The target is an acylphosphatase from Peribacillus, or possibly one domain of it. The site is a face where a helix lies beside a β-strand, and the binder is a nanobody of 119 residues.

Target sequence: MIKRYIITITGSVQGVGYRSFTASAAVELGIRGNVHNNIDGSVQVIIETEETTYQSLLTKLMKGPPFSKVDKLDCRVEEASGEFHYILTRTP

Starting nanobody: QVKLQESGGGLVQPGGSLRLSCASSVPLSRIPLSGWYRQAPGKQRELVAGIARDGRTYYADSVKGRFTISRDDAKNTVFLQMNSLTTEDTAVYYCNALVELGLDQRLYWGQGTQVTVSS

Here is the predicted structure of the unmutated complex.
């Protein structure tokens, strides 16, 4: 079952290649969605995928790229909207 | 208040075994994903093993065949069995858990337990 996962990652995660790292992982896993930097310094990842694929992405995101540090991770789970037609993309 | 408490670390000789425990203050039925990570001095924290509520497991290549992650819902505990230890396994080991809070999921970390492999 496809769900919508709204993931907020807090820590040393901006300016360290975290969005590019996330996009590469999403391509590898075939995940549709979006990643962007929030003004407060967190990274937001919004995806629509199955739970097992979401969990695979999380194991990668909890490590992150070199020089990153994940202090907190929160996820809101919602019904999928079907809005994402492309593999995960970065937005500024 | 969610708490994770690691135990079972210590000093062991190369080739030896240790079993790490991560006791959870909440039922494991509320934990869709849990795992063990480790950090050696001067290195980034890395995945060792993960386990999902449906029983699916994840292992780093460096530990495959030597380490086994498991969960015991009756004890509210996630275990890491570590066999054939080498000095390269020396690190602080941390458990984590993604805990369901209604429709939200939140990541919690334990405080860590030291594993030292030396002759």
């Amino acid at each position: 079952m496809i769900k919508r996962y709204i993931i907020t990652i807090t820590g040393s995660v901006q300016g360290v290649g975290y969005r590019s790292f996330t996009a590469s992982a999403a391509v590898e896993l075939g995940i549709r969605g979006n990643v962007h930097n929030n003004i407060d310094g967190s990274v937001q990842v919004i995806i629509e995928t199955e739970e097992t694929t979401y969990q695979s992405l999380l194991t990668k995101l909890m490590k992150g790229p070199p020089f990153s540090k994940v202090d907190k991770l929160d996820c809101r789970v919602e019904e999928a909207s079907g809005e994402f037609h492309y593999i995960l993309t970065r937005t500024p | 208040q969610v708490k994770l408490q690691e135990s079972g670390g210590g000093l062991v000789q190369p080739g030896g075994s240790l079993r790490l425990s991560c006791a959870s203050s909440v039922p494991l039925s509320r934990i869709p994903l849990s795992g063990w990570y480790r950090q050696a001095p001067g290195k980034q924290r890395e995945l060792v093993a993960g386990i999902a509520r449906d029983g699916r497991t994840y292992y780093a290549d460096s530990v495959k065949g030597r380490f086994t992650i498991s969960r015991d819902d009756a004890k509210n505990t996630v275990f890491l069995q570590m066999n054939s230890l080498t000095t390269e396994d020396t690190a602080v080991y941390y458990c984590n858990a993604l805990v369901e809070l209604g429709l939200d999921q939140r990541l919690y970390w334990g405080q860590g337990t030291q594993v030292t492999v030396s002759s």

Numbering runs sequentially along each chain rather than following an antibody scheme, and substitutions are always in the binder. Nothing here is measured: the structures are models, and every verdict on binding comes from a computed assessment of the interface.

At the start, the binder's CDR3 pairs with the target strand, with backbone hydrogen bonds from Leu103, Gln105 and Leu107 to target Val77, Cys75 and Leu73. CDR1 and CDR2 face the helix. Each step modifies the current lead, initially this design, and is compared with it.

The first step changes Arg56 to Phe in CDR2 and Leu103 to Asn in CDR3, and the ranking holds level. Where arginine rested against target Thr52, phenylalanine meets target Thr59. Asn103 keeps the bond to target Val77, which uses only backbone atoms. Neither substitution is kept.

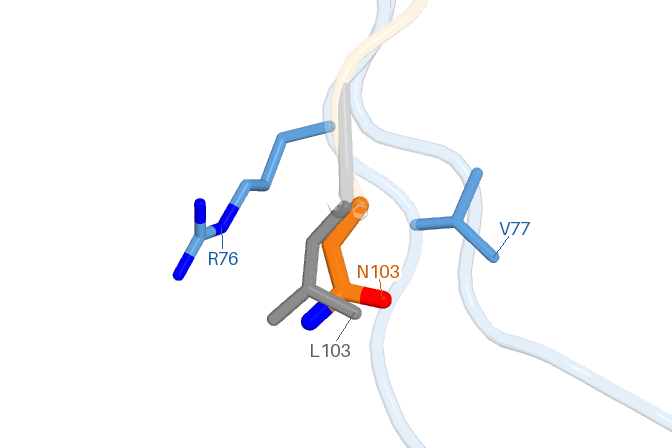
Leu103 to Asn beside target Arg76 and Val77, with the old side chain gray, the new one orange and the target's residues blue. Each close-up shows one of several predicted models, with close polar atoms joined by dashes; the text goes by what most predictions agree on, which may be fewer bonds.

Ala52 to Ser with Tyr58 to Gly, both in CDR2, ranks lower. Serine, like alanine, only grazes target Gln55, while glycine gives up the ring that covered target Thr59. The lost ring is the likelier cause, though the pair is not separated.

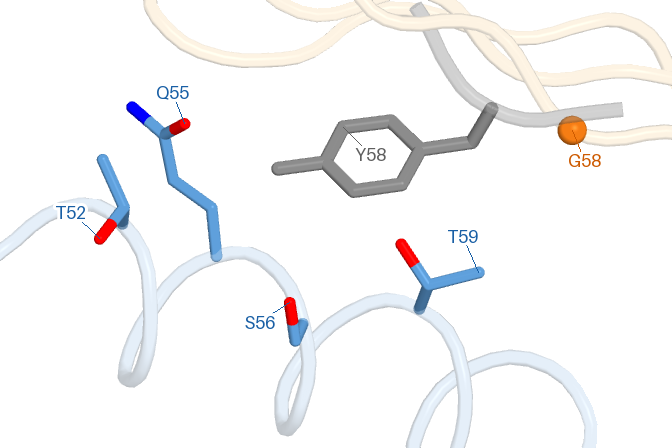
Tyr58 to Gly, with target Thr52, Gln55, Ser56 and Thr59.

Ala52 to Glu, together with Glu100 to Gln in CDR3, is predicted to improve binding. Glu52 brushes target Thr59, and Gln100 skims target Glu51, where the old glutamate had no lasting contact. The pose also shifts: framework Arg45 forms a salt bridge with target Asp71 and binder Leu98 reaches target Leu58, while CDR1 loses some hold on the helix. Removing a negative charge near target Glu51 may help, but neither substitution can claim the gain alone. Both enter the current lead.

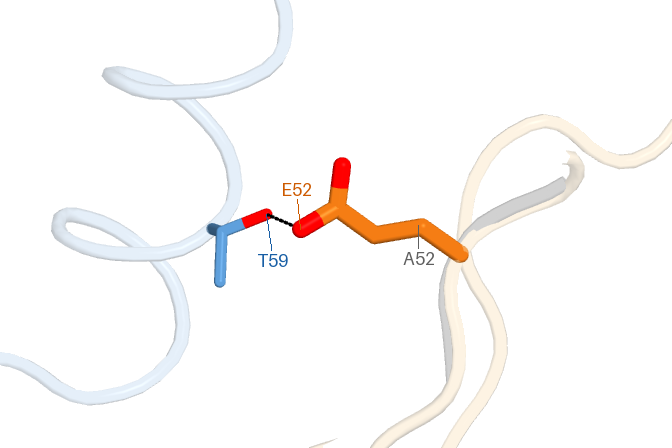
Ala52 to Glu near target Thr59, with the old binder laid onto the new pose.

In CDR3, Leu98 to Arg with Gln105 to Arg ranks far worse. The variant has no reliable modelled pose, so only the old contacts offer clues. Leu98 sat against target Leu58 and Leu73, and Gln105 hydrogen-bonded to target Tyr54. Long, charged side chains probably fit poorly in this largely nonpolar area.

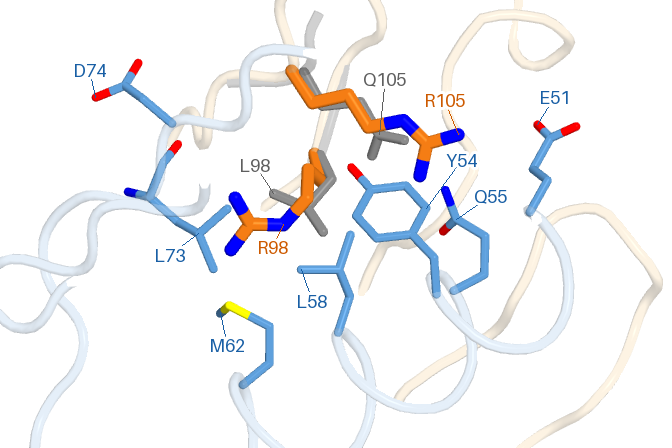
Gln105 to Arg and Leu98 to Arg near target Tyr54, Leu58, Met62 and Leu73, with the variant laid onto the earlier pose.

Pro32 to Val in CDR1, paired with Leu98 to Ile, is predicted to boost binding. Valine lies only loosely against the helix, where proline pressed on target Gln55. Isoleucine keeps target Leu58 and Leu73 and adds Met62, suggesting that its branching suits this hydrophobic patch. Both substitutions are carried forward.

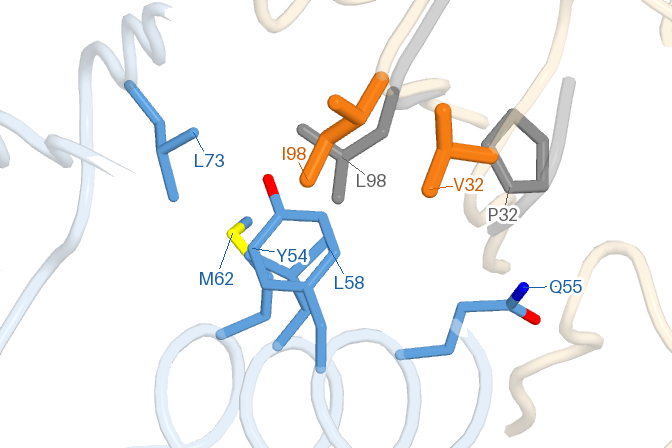
Leu98 to Ile and Pro32 to Val, with target Tyr54, Gln55, Leu58, Met62 and Leu73.

Asp54 to Leu and Arg56 to Gln, in CDR2, leave the ranking much as it was. Position 54 stays on the fringe of target Thr52 and Gln55. In the current lead, Arg56 hydrogen-bonds to target Ser56 and the Thr52 backbone; glutamine loses these bonds, apparently at little cost. Neither is adopted.

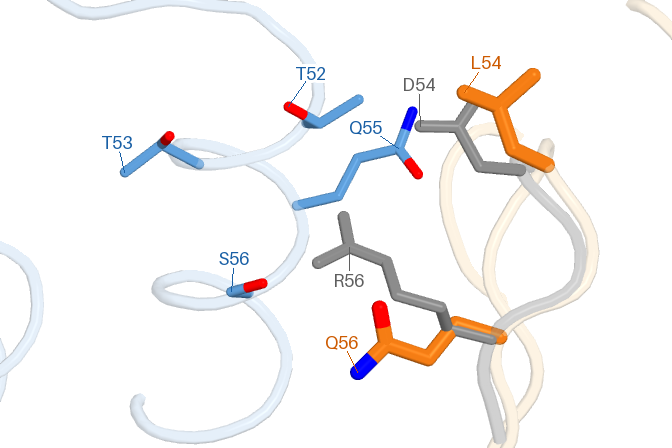
Arg56 to Gln and Asp54 to Leu, with target Thr52, Thr53, Gln55 and Ser56.

With Arg56 to Tyr and, in CDR3, Asp104 to Trp, predicted binding is about the same. Tyrosine makes no consistent contact. Tryptophan trades the salt bridge with target Arg76 for a broad contact over target Asp74, Cys75 and Arg76. Losses and gains may cancel, and the current lead stands.

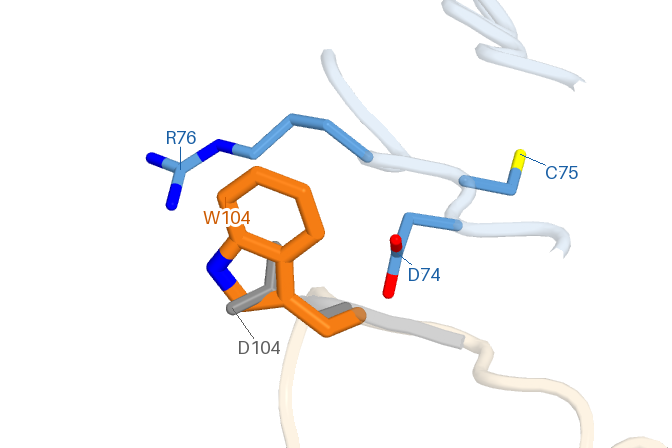
Asp104 to Trp, with target Asp74, Cys75 and Arg76.

Ile98 to Leu with Leu103 to Ser is predicted to diminish binding. Serine preserves the backbone bond to target Val77, but leucine at 98 no longer reaches target Met62, and binder Asp104 loses its salt bridge. This mirrors the earlier gain and points toward isoleucine at 98, although serine could contribute to the drop.

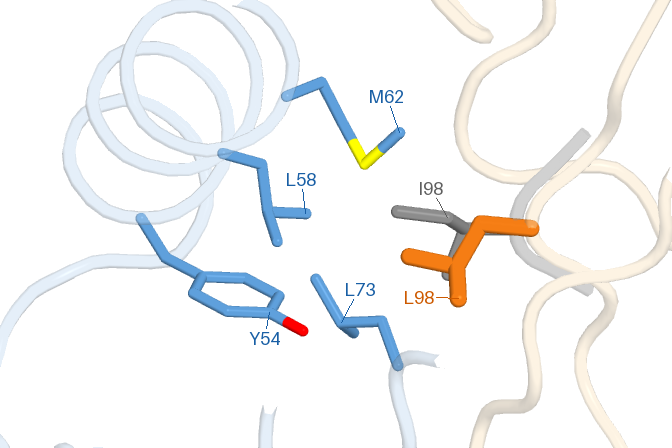
Ile98 to Leu, with target Tyr54, Leu58, Met62 and Leu73.

Asp104 to Thr and Arg106 to Glu, both in CDR3, rank on a par with the current lead, which stays. The salt bridges to target Arg76 and Asp74 disappear, and Glu106 even sits near the like-charged Asp74. Such charges are probably exposed enough for water to screen them.

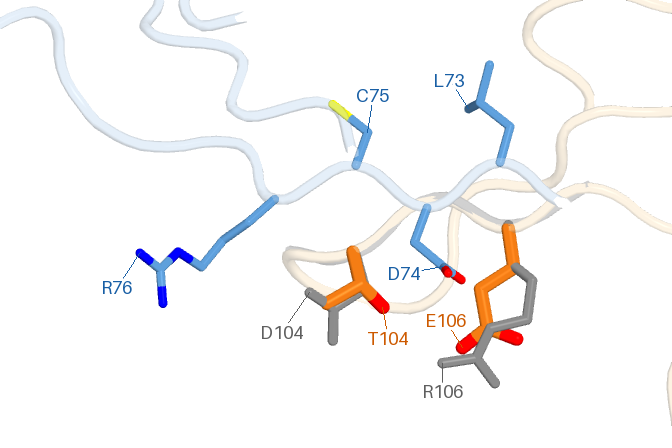
Arg106 to Glu and Asp104 to Thr, with target Leu73, Asp74, Cys75 and Arg76.

Leu103 to Tyr with Leu107 to Tyr is predicted to impair binding severely, and no dependable pose emerges. Leu103 supplied a backbone bond, whereas Leu107 also nestled among target Met62, Lys72 and Leu73. A larger ring with a polar tip may not fit there, making 107 the stronger suspect.

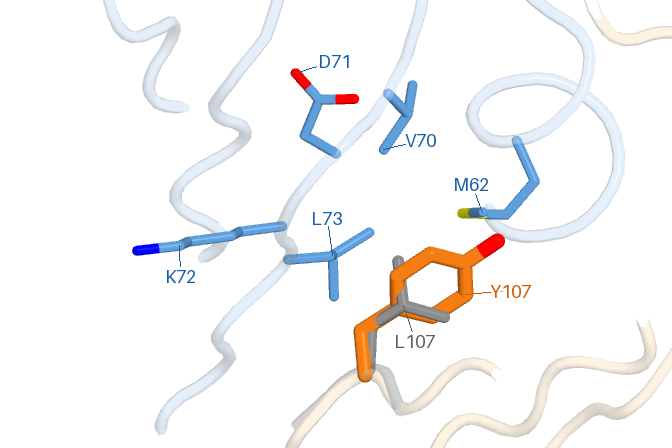
Leu107 to Tyr near target Met62, Lys72 and Leu73, with the variant laid onto the earlier pose.

Arg53 to His in CDR2, with Gln105 to Phe, ranks far lower, and the model cannot place the binder with confidence. Arg53 had formed a salt bridge with target Glu51, which the shorter, mostly neutral histidine is unlikely to replace. Gln105 lay against target Tyr54, Cys75 and Val77, and phenylalanine cannot reproduce its hydrogen bond to Tyr54. Either loss could be responsible.

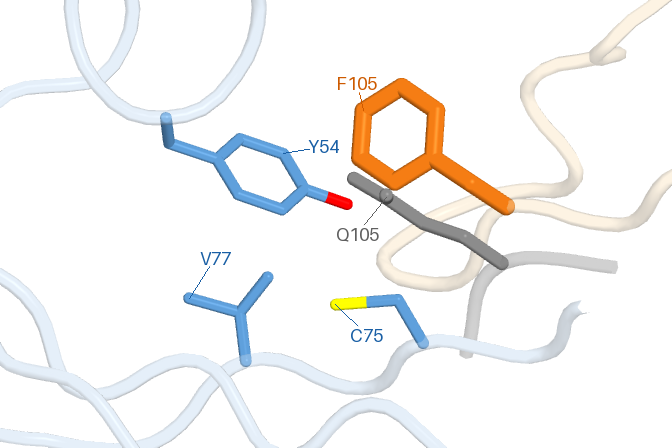
Gln105 to Phe, with target Tyr54, Cys75 and Val77.

Glu52 to Val, on its own, ranks higher. Valine keeps the contact with target Gln55 and gives up a hydrogen bond to target Thr59, while binder Val32 and Leu33 settle against those same target residues. A compact nonpolar side chain plausibly fills more space than alanine or serine without the cost of partly burying a charge. Val52 joins the current lead.

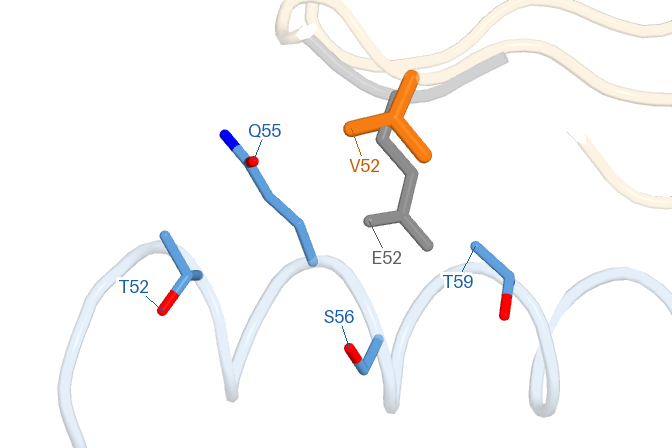
Glu52 to Val, with target Thr52, Gln55, Ser56 and Thr59.

Leu103 to Asn with Asp104 to Asn makes no real difference to the ranking and is set aside. The backbone bond to target Val77 survives, and the salt bridge to target Arg76 fades to a glancing contact, again with no evident penalty.

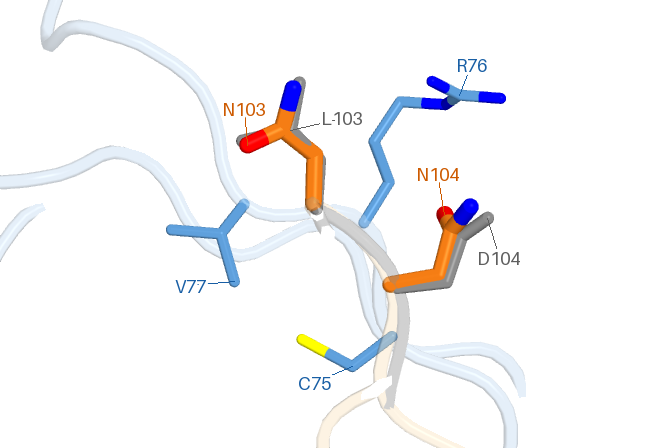
Leu103 to Asn and Asp104 to Asn, with target Cys75, Arg76 and Val77.

Leu33 to Phe in CDR1 and Tyr58 to His rank about even with the current lead and are not kept. Phenylalanine retains target Thr59 while exchanging target Leu58 for Met62. Histidine still covers Thr59, as glycine could not, so a smaller ring may be enough.

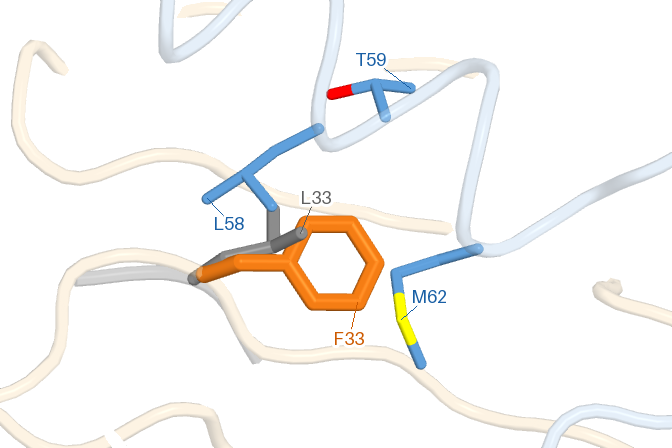
Leu33 to Phe, with target Leu58, Thr59 and Met62.

After Leu103 to Ile and Asp104 to Tyr, predicted binding is essentially unchanged. Both new side chains lean on target Arg76, replacing the salt bridge, and the backbone pairing persists. Covering this arginine seems to earn little, so the current lead remains.

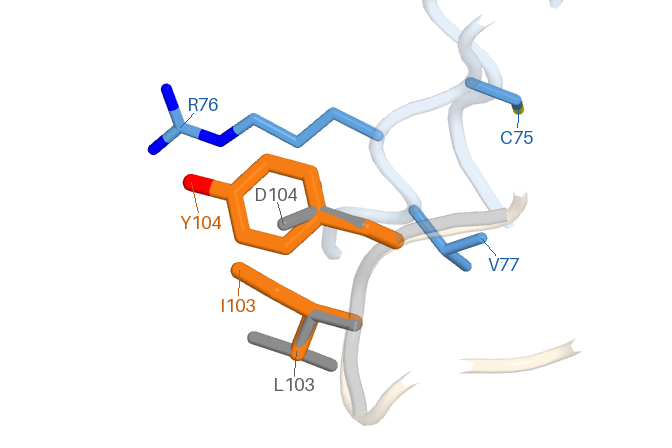
Leu103 to Ile and Asp104 to Tyr, with target Cys75, Arg76 and Val77.

Leu103 to Trp alone leaves the ranking steady and is not adopted. Even this large ring keeps the backbone bond to target Val77 and adds no contact of its own. Such tolerance strengthens the inference that Tyr107 caused the large drop with the two tyrosines.

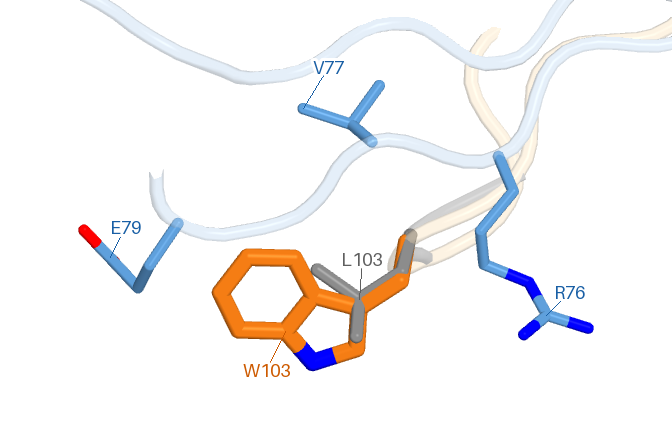
Leu103 to Trp, with target Arg76, Val77 and Glu79.

Asp104 to Glu ranks about the same, so aspartate stays. The charge is conserved, yet the longer side chain loses the salt bridge and only skirts target Cys75 and Arg76. That bridge appears dispensable.

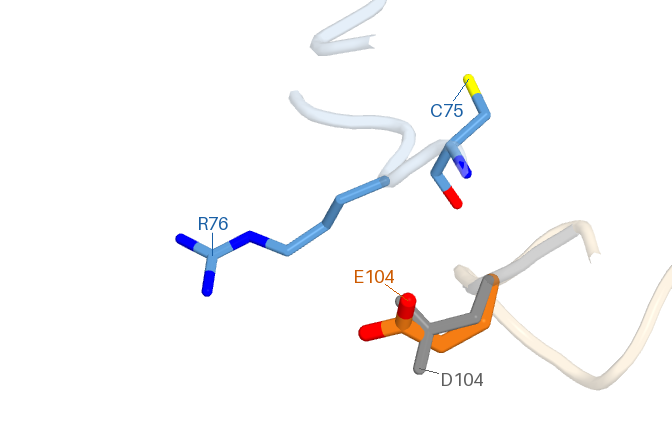
Asp104 to Glu, with target Cys75 and Arg76.

The best design overall is the one produced by Glu52 to Val. It carries Val32, Val52, Gln100 and Ile98, ranks far higher than the start, and has a confidently predicted interface.

Final nanobody: QVKLQESGGGLVQPGGSLRLSCASSVPLSRIVLSGWYRQAPGKQRELVAGIVRDGRTYYADSVKGRFTISRDDAKNTVFLQMNSLTTEDTAVYYCNAIVQLGLDQRLYWGQGTQVTVSS

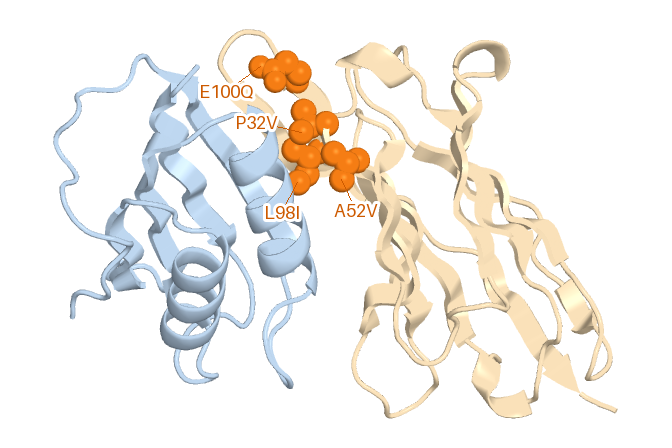
The final complex, target pale blue and binder pale orange, with side chains that differ from the start as orange spheres.

For this target, the predictions favor a CDR3 that pairs with the strand at target Leu73, Cys75 and Val77 and sets aliphatic side chains against target Leu58, Met62 and Leu73. The preferred binder residues there are Ile98 and Leu107, with Gln105 bonding to target Tyr54. Along the helix, they favor valine at binder position 52 and probably a ring at 58, with Arg53 retained opposite target Glu51. Framework Arg45 supplies a salt bridge to target Asp71, though its worth is untested.

Binder positions 56, 103 and 104 accept varied side chains, and the salt bridges along the strand seem to add little. The substitutions to avoid are arginine at 98, arginine or phenylalanine at 105, tyrosine at 107, histidine at 53 and glycine at 58, bearing in mind that each comes from a pair whose predicted loss may be shared.